# Designing a minibinder for UPF0102 protein HMPREF9144_0861

The target is UPF0102 protein HMPREF9144_0861, or possibly one domain of it: MGKKPYLCGTIRTDKLFTFIFQQPIISNSMALHNETGKWGEQIACEYLMREGYRIVERDWKYGQRDIDIVAIENDVYIFVEVKTRRNERFANADTAVTPQKIRSISIAANAYIKGHCLDREIRFDIITIVGMPDKYEIRHVKDAFLPFI

The starting minibinder is: MSALIRTFEINGRLIRLNKSPEVTEVLRRYIEVIQSPNPDPEEARELRRQLYKLDDFSYIIVMRLRRLVRKARQ

In silico complex, binder last:
């Protein structure tokens, strides 16, 4: 059921996600997900699945805080922050998240771990999508930061 | 309150804690146990239980520490 409607359209070279934003169920709630910032999260999710990760949460909320993606690689739970940038070439890359964002993600992740009774290793990753929905590149920094506590 | 901020080093990474002295002491012992060559799993479990009871944010700390120690052994 959920697997068949979700078709990964990996058409563009090694970026692979542009096709999905345009096709099947677009007429429904998909228009609501084409807001700025949501296209990058969709691309990040498809990238992770292609790389063998299992996606367990998208846009998981804890009060006013959220976690963009929760994924599993082997037995490690990975909390992913997705950043979208139009162009990094002429500006210094800023792959770090602010201390305030790190704390927000840490609080939300801690609640996730408690609520799901997890007893697993965890990791925090940053995925940066650089470009536009029809032409982008993906940068994935694994183990990008420690929780701010 | 100078005793509330502690820095621990694991695998070349620094972990800063702004926690009560009680939490910090249990965590210090936990780090010592999980870094030993043959960690006692029952002792580690009991220390985790103590941490979870003492500090609402200890879940994420414990899970992150386990990964840092495992990577240090590679």

All structures and binding outcomes here are computed predictions, not measurements.

## Variant 1

Might changing the binder's Tyr59 to His weaken its predicted binding?

Not weaker, just about equivalent. Neither ring at this third-helix position gives a reliable placement on the target, so there are no contacts to compare. The starting design remains the parent sequence, the best so far, on which each variant is built.

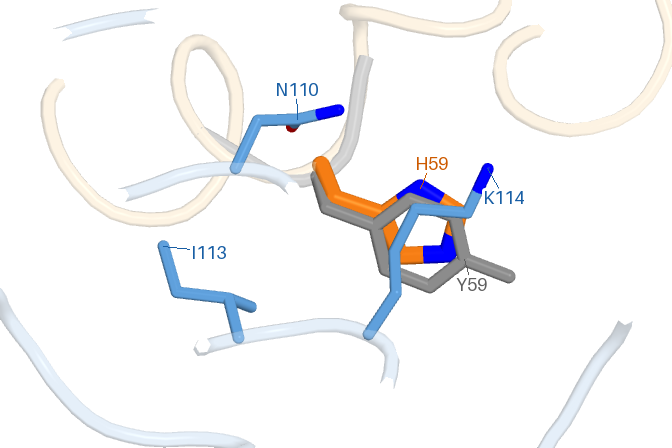
Tyr59 to His near target Asn110, Ile113 and Lys114, with the old side chain gray, the new one orange and target residues blue. Here and below, any dashes link polar atoms that lie close in one sampled model; the text goes by what most predictions agree on, which may be fewer bonds.

## Variant 2

Would the Met63 to Leu variant be expected to outcompete the parent sequence?

Yes, plausibly it would. With methionine, the binding arrangement is uncertain. With leucine, this third-helix position rests against target Ile113, Asp119 and Ile122. A branched, less flexible side chain may settle more readily against the two isoleucines. Leu63 is carried forward.

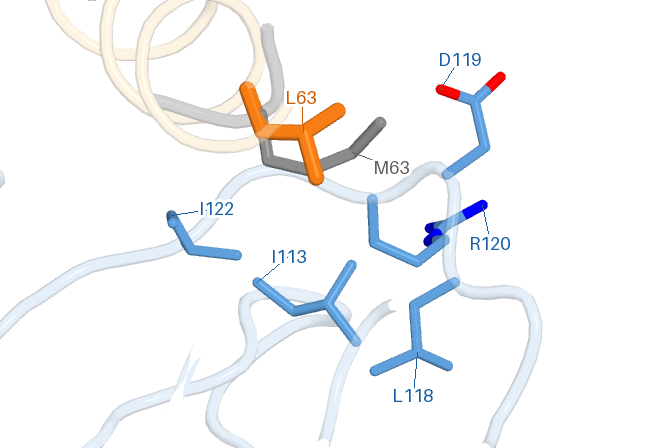
Met63 to Leu beside target Ile113, Asp119 and Ile122.

## Variant 3

Do Arg64 to Ala and Arg66 to Ala together help, hurt or leave predicted binding alone?

They help, and both are kept. In the third helix, Ala64 retains the arginine's packing against target Ile122 and Pro147 but gives up Leu146 and a salt bridge to Asp143. Ala66 surrenders a salt bridge and hydrogen bond to target Asp119 and only grazes Glu121.

Some peripheral packing goes too, but binder Ile60 reaches target Phe148, binder Leu68 meets target Leu146, and binder Leu63 forms a backbone hydrogen bond with target Ile122. Shorter side chains may let the helix seat better, though neither change can be credited alone.

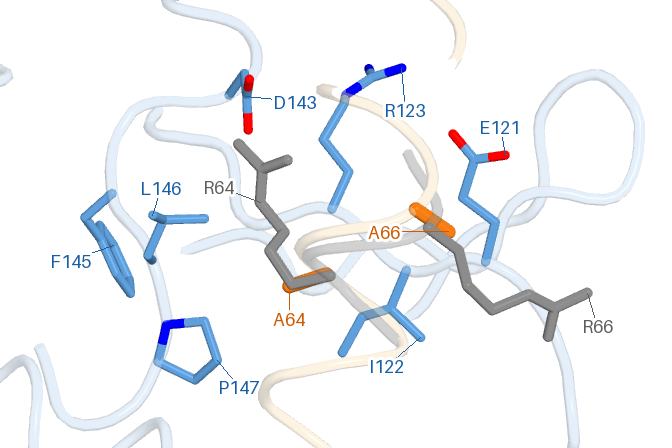
Arg64 to Ala and Arg66 to Ala near target Glu121, Ile122, Asp143 and Pro147.

## Variant 4

Does combining Ile15 to Met with Arg45 to Leu reduce predicted affinity?

Yes, sharply, so both are dropped. On the second strand, Ile15 touches target Leu146 and Ile149, whereas methionine keeps only Leu146. In the second helix, Arg45 brushes target Asp119, while leucine finds no lasting partner. Binder Arg13 and Arg16 gain contacts, but binder Arg48 loses its salt bridge to target Asp119, and binder Tyr52 and Tyr59 lose packing. Either change could be responsible.

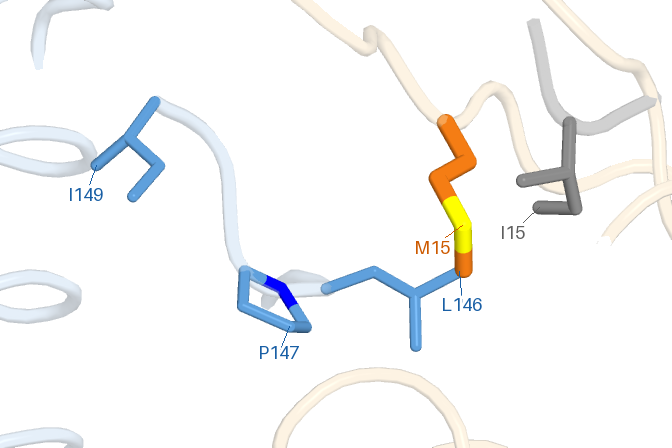
Ile15 to Met beside target Leu146, Pro147 and Ile149.

## Variant 5

Could Ile60 to Phe make this a weaker binder in the model?

Yes, much weaker. Ile60, in the third helix, nestles among target Ala109, Asn110, Ile113, Ile122, Pro147 and Phe148. Phenylalanine adds Ser106 and Phe124 but loses Phe148, and binder Leu63 comes away from target Ile113. The ring probably overfills this largely hydrophobic site and disturbs the neighboring packing. Ile60 stays.

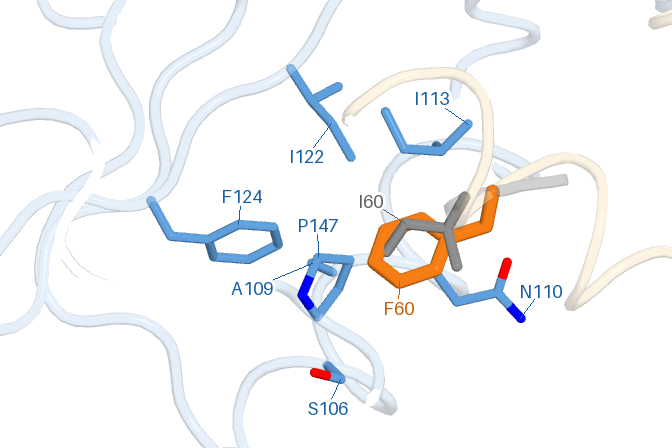
Ile60 to Phe among target Ser106, Ile113, Ile122, Phe124 and Pro147.

## Variant 6

Would Asp56 to Gln be predicted to beat the parent sequence for the target?

Yes, plausibly, and Gln56 is adopted. In the loop before the third helix, Asp56 makes both a backbone hydrogen bond and a salt bridge to target Lys114. Neutral glutamine keeps only the hydrogen bond. The salt bridge appears dispensable, but the contacts do not explain the improvement.

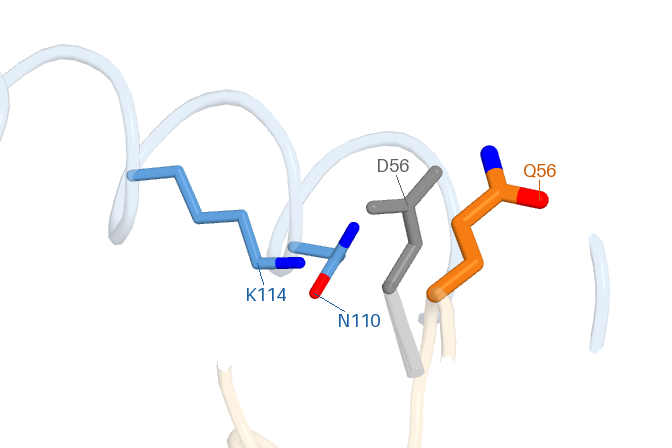
Asp56 to Gln near target Asn110 and Lys114.

## Variant 7

How do Glu42 to Phe, Tyr52 to Ile and Arg70 to Glu rate together: helpful, harmful or neutral?

Very harmful to predicted binding, and none is kept. Position 42, in the second helix, has no stable target contact either way. Further along, Ile52 loses the tyrosine's packing against target Lys114. In the third helix, Glu70 replaces a salt bridge to target Glu121 with a glancing approach between like charges. Binder Arg13 gains a hydrogen bond, but binder Leu63 loses its backbone bond to target Ile122. Lost packing and charge repulsion are both plausible causes.

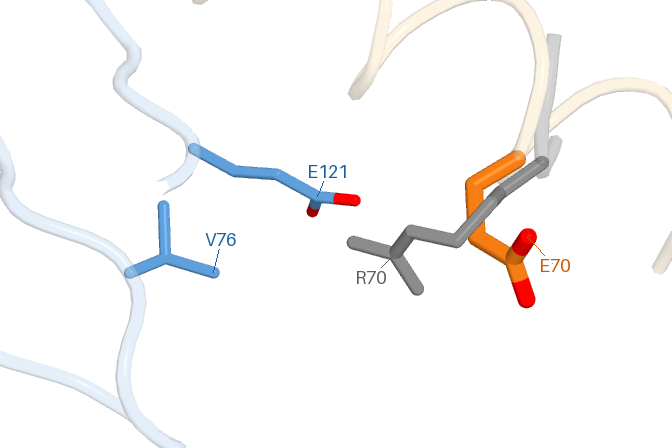
Arg70 to Glu near target Val76 and Glu121.

## Variant 8

Does the combination of Lys53 to Gln, Gln56 to Asp and Val69 to Ala lower predicted affinity?

No, it raises it, and all three enter the parent sequence. Positions 53 and 69, in the second and third helices, make no sustained target contact before or after. The restored Asp56 keeps the backbone hydrogen bond to target Lys114 and adds one to Asn110. Since glutamine was favored when changed alone, the gain may come from the accompanying changes or depend on them.

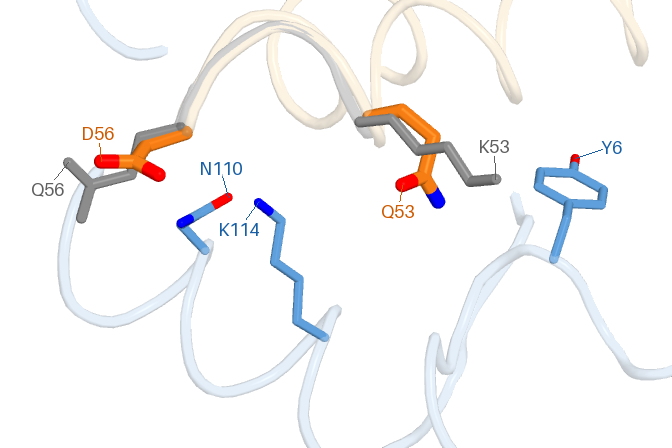
Gln56 to Asp and Lys53 to Gln near target Tyr6, Asn110 and Lys114.

## Variant 9

Might Ala66 to Leu leave the binder with a weaker predicted hold?

Yes, far weaker, so alanine remains. Ala66 only skims target Glu121, while leucine presses against it. Binder Leu63 gains contact with target Asp119, but binder Lys71 loses its salt bridge to target Asp143. A bulky hydrophobic group may suit this acidic edge poorly and nudge the end of the helix aside.

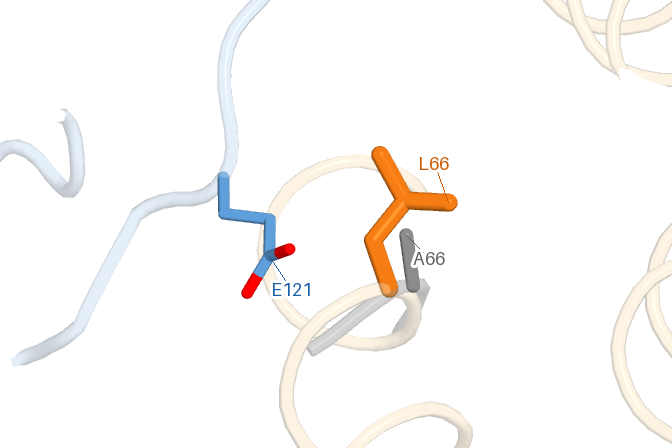
Ala66 to Leu beside target Glu121.

## Variant 10

Would the Tyr59 to Leu variant outcompete the parent sequence in the predictions?

No, plausibly it would lose by a wide margin. Tyr59 packs against target Ile113 and Asp119 and hydrogen bonds to Asp119 and the Leu118 backbone. Leucine, shorter and lacking a hydroxyl, manages only a faint touch on Ile113. The site seems to reward a ring with a polar tip, and Tyr59 stays. The earlier tie with histidine says little, since neither design then had a dependable pose.

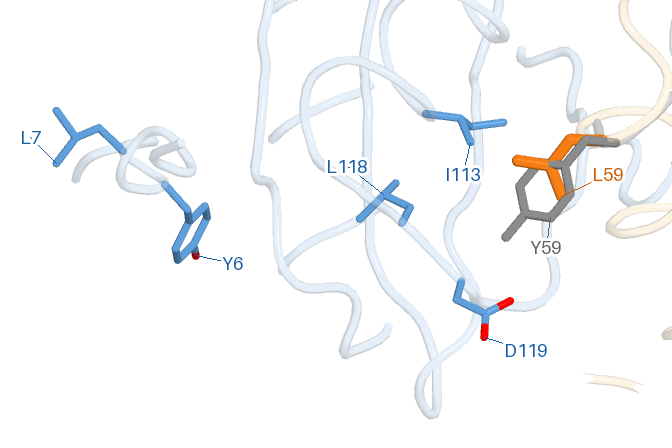
Tyr59 to Leu near target Ile113, Leu118 and Asp119.

## Variant 11

Taken together, do Phe57 to Trp, Leu63 to Gln and Ala66 to Ser help, hurt or make no predicted difference?

They hurt greatly and are discarded. In the loop, Phe57 lies against target Ile107 and Asn110; tryptophan keeps Ile107 but trades Asn110 for Ser106 and Ile149. Gln63 retains target Ile122, leaves Ile113, meets Arg120 and hydrogen bonds to Asp119. Ser66, like alanine, hardly reaches target Glu121.

Binder Ile60 gains contacts, but binder Tyr59 loses its hydrogen bonds and binder Tyr52 leaves target Lys114. Polar glutamine may compete with Tyr59 for target Asp119, though its effect is not isolated.

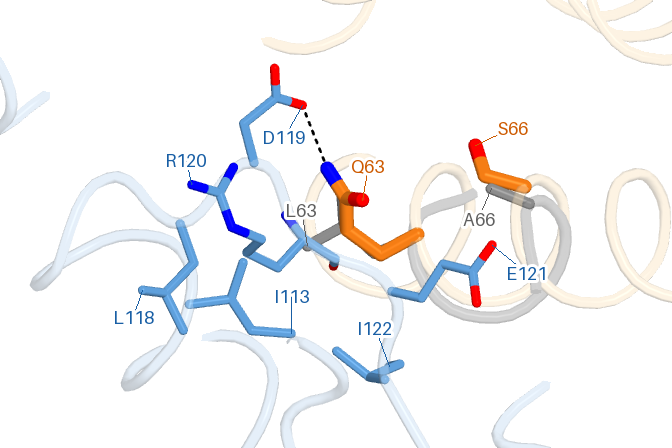
Leu63 to Gln and Ala66 to Ser near target Ile113, Asp119, Glu121 and Ile122.

## Variant 12

Do Arg45 to Asp and Arg48 to Trp together reduce modelled affinity?

Yes, severely, and both arginines are retained. In the parent sequence, Arg48 forms a salt bridge with target Asp119, and Arg45 lightly touches it. The variant cannot be placed reliably on the target. Removing positive charge and adding an acid near target Asp119 may undo an important anchor.

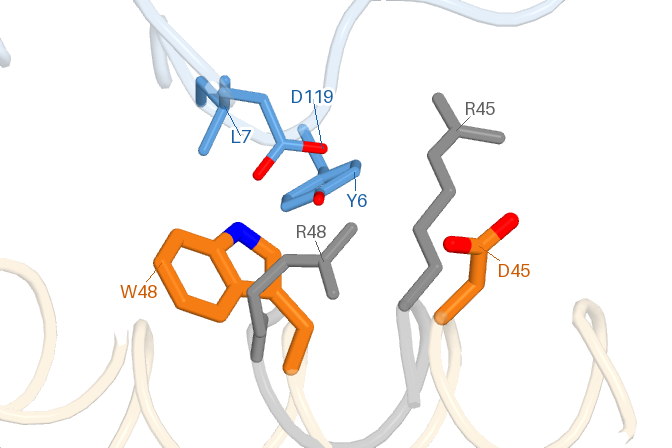
Arg45 to Asp and Arg48 to Trp, laid onto the parent sequence's pose near target Tyr6, Leu7 and Asp119.

## Variant 13

Is Leu14 to Arg expected to make a weaker binder?

Not weaker, just roughly equal. Neither side chain at this second-strand position engages the target consistently, which may be why the added charge matters little. The parent sequence keeps Leu14.

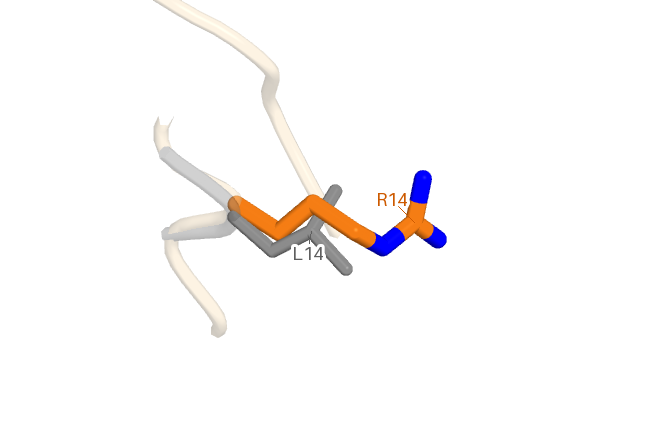
Leu14 to Arg, with no target residue close enough to draw.

## Variant 14

Would Ile5 to Val be expected to outcompete the parent sequence?

Plausibly not; they look evenly matched. This first-strand position has no persistent target contact with either residue, and valine preserves the branched, hydrophobic character that suits a strand. Ile5 stays.

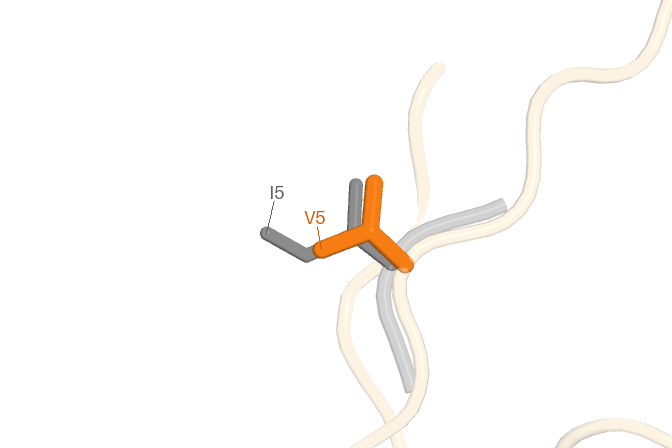
Ile5 to Val, with no target residue near enough to show.

## Variant 15

Is the pair Arg45 to Gln and Arg48 to Phe predicted to help, hurt or be neutral?

It hurts badly and is set aside. With the arginines that approach and pair with target Asp119 replaced, no trustworthy pose emerges. No acid is introduced this time, so losing positive charge may be enough, although an aromatic ring at 48 could also be at fault in both paired variants.

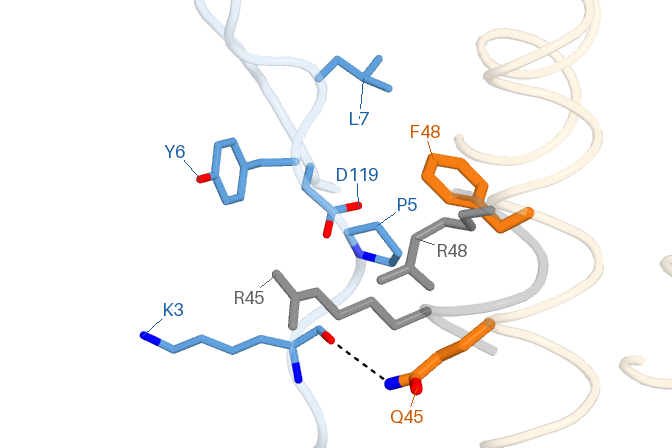
Arg45 to Gln and Arg48 to Phe near target Tyr6, Leu7 and Asp119.

## Variant 16

Does combining Phe57 to Met, Leu63 to Phe and Ala64 to Arg reduce computed affinity?

Yes, greatly, and none is carried forward. Met57 preserves contact with target Ile107 and Asn110. Phe63 keeps target Ile122 but exchanges Ile113 for Pro147. Arg64 leaves target Ile122, staying on Pro147 and hydrogen bonding to its backbone.

The binder shifts: its Tyr59 and Ile60 gain backbone bonds to target Asn110, while Tyr59 loses its bonds to target Leu118 and Asp119, and binder Tyr52 loses its packing. Added bulk at 63 and 64 may displace the helix, but the effects cannot be separated.

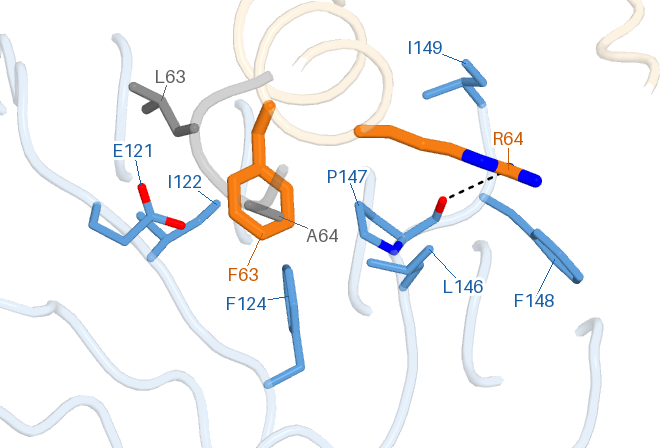
Leu63 to Phe and Ala64 to Arg near target Ile122, Phe124 and Pro147.

## Variant 17

Might Ala3 to Glu with Val62 to Ala weaken predicted binding?

Not weaker; stronger, in fact, and both are kept. Neither position 3, in the opening loop, nor 62, in the third helix, holds a target contact before or after. Binder Leu63 gains packing against target Asp119, hinting at a subtle adjustment, but the contacts leave the gain largely unexplained.

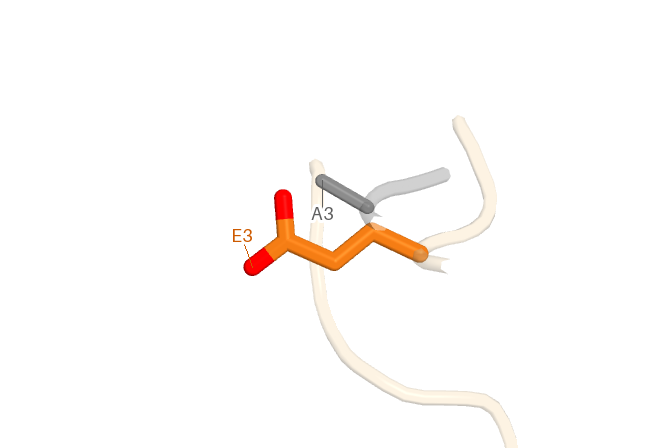
Ala3 to Glu, with no target residue within drawing range.

## What does this target want from a binder?

The best design overall is variant 17, predicted to bind far better than the start and with a confidently modelled interface: MSELIRTFEINGRLIRLNKSPEVTEVLRRYIEVIQSPNPDPEEARELRRQLYQLDDFSYIIALALARLARKARQ

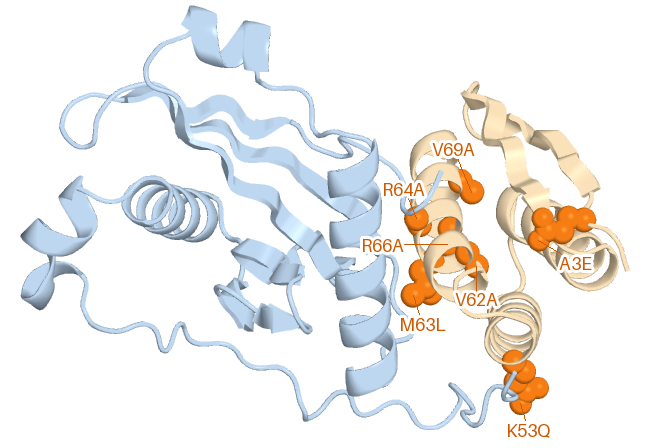
The final complex, with the target pale blue, the binder pale orange and side chains that differ from the start as orange spheres.

The predictions favor a helix laid across the hydrophobic patch of target Ile113, Ile122, Pro147 and Phe148. Medium-sized, branched side chains suit binder positions 60 and 63, with little alanines at 64 and 66, though those alanines were introduced together. Binder Phe57 and Ile61 add packing on target Phe148, and binder Arg13 and Leu17 rest against target Leu146 and Ile149, respectively.

Around this patch, the models favor polar anchors. Binder Tyr59 hydrogen bonds to target Leu118 and Asp119, and binder Arg45 and Arg48 both form salt bridges with that aspartate. Binder Arg70 pairs with target Glu121, and binder Arg67 and Lys71 with target Asp143. Binder Tyr52 leans on target Lys114, while the backbone of binder Asp56 bonds to target Asn110 and Lys114.

The clearest things the predictions disfavor are phenylalanine at binder position 60, leucine at 59 or 66, and replacing the arginines at 45 and 48 together. Grouped changes also suggest avoiding polar or aromatic residues at 63 and an acid at 70. Extra contact alone is a poor guide, since larger side chains here often reach new target residues while established contacts elsewhere are lost.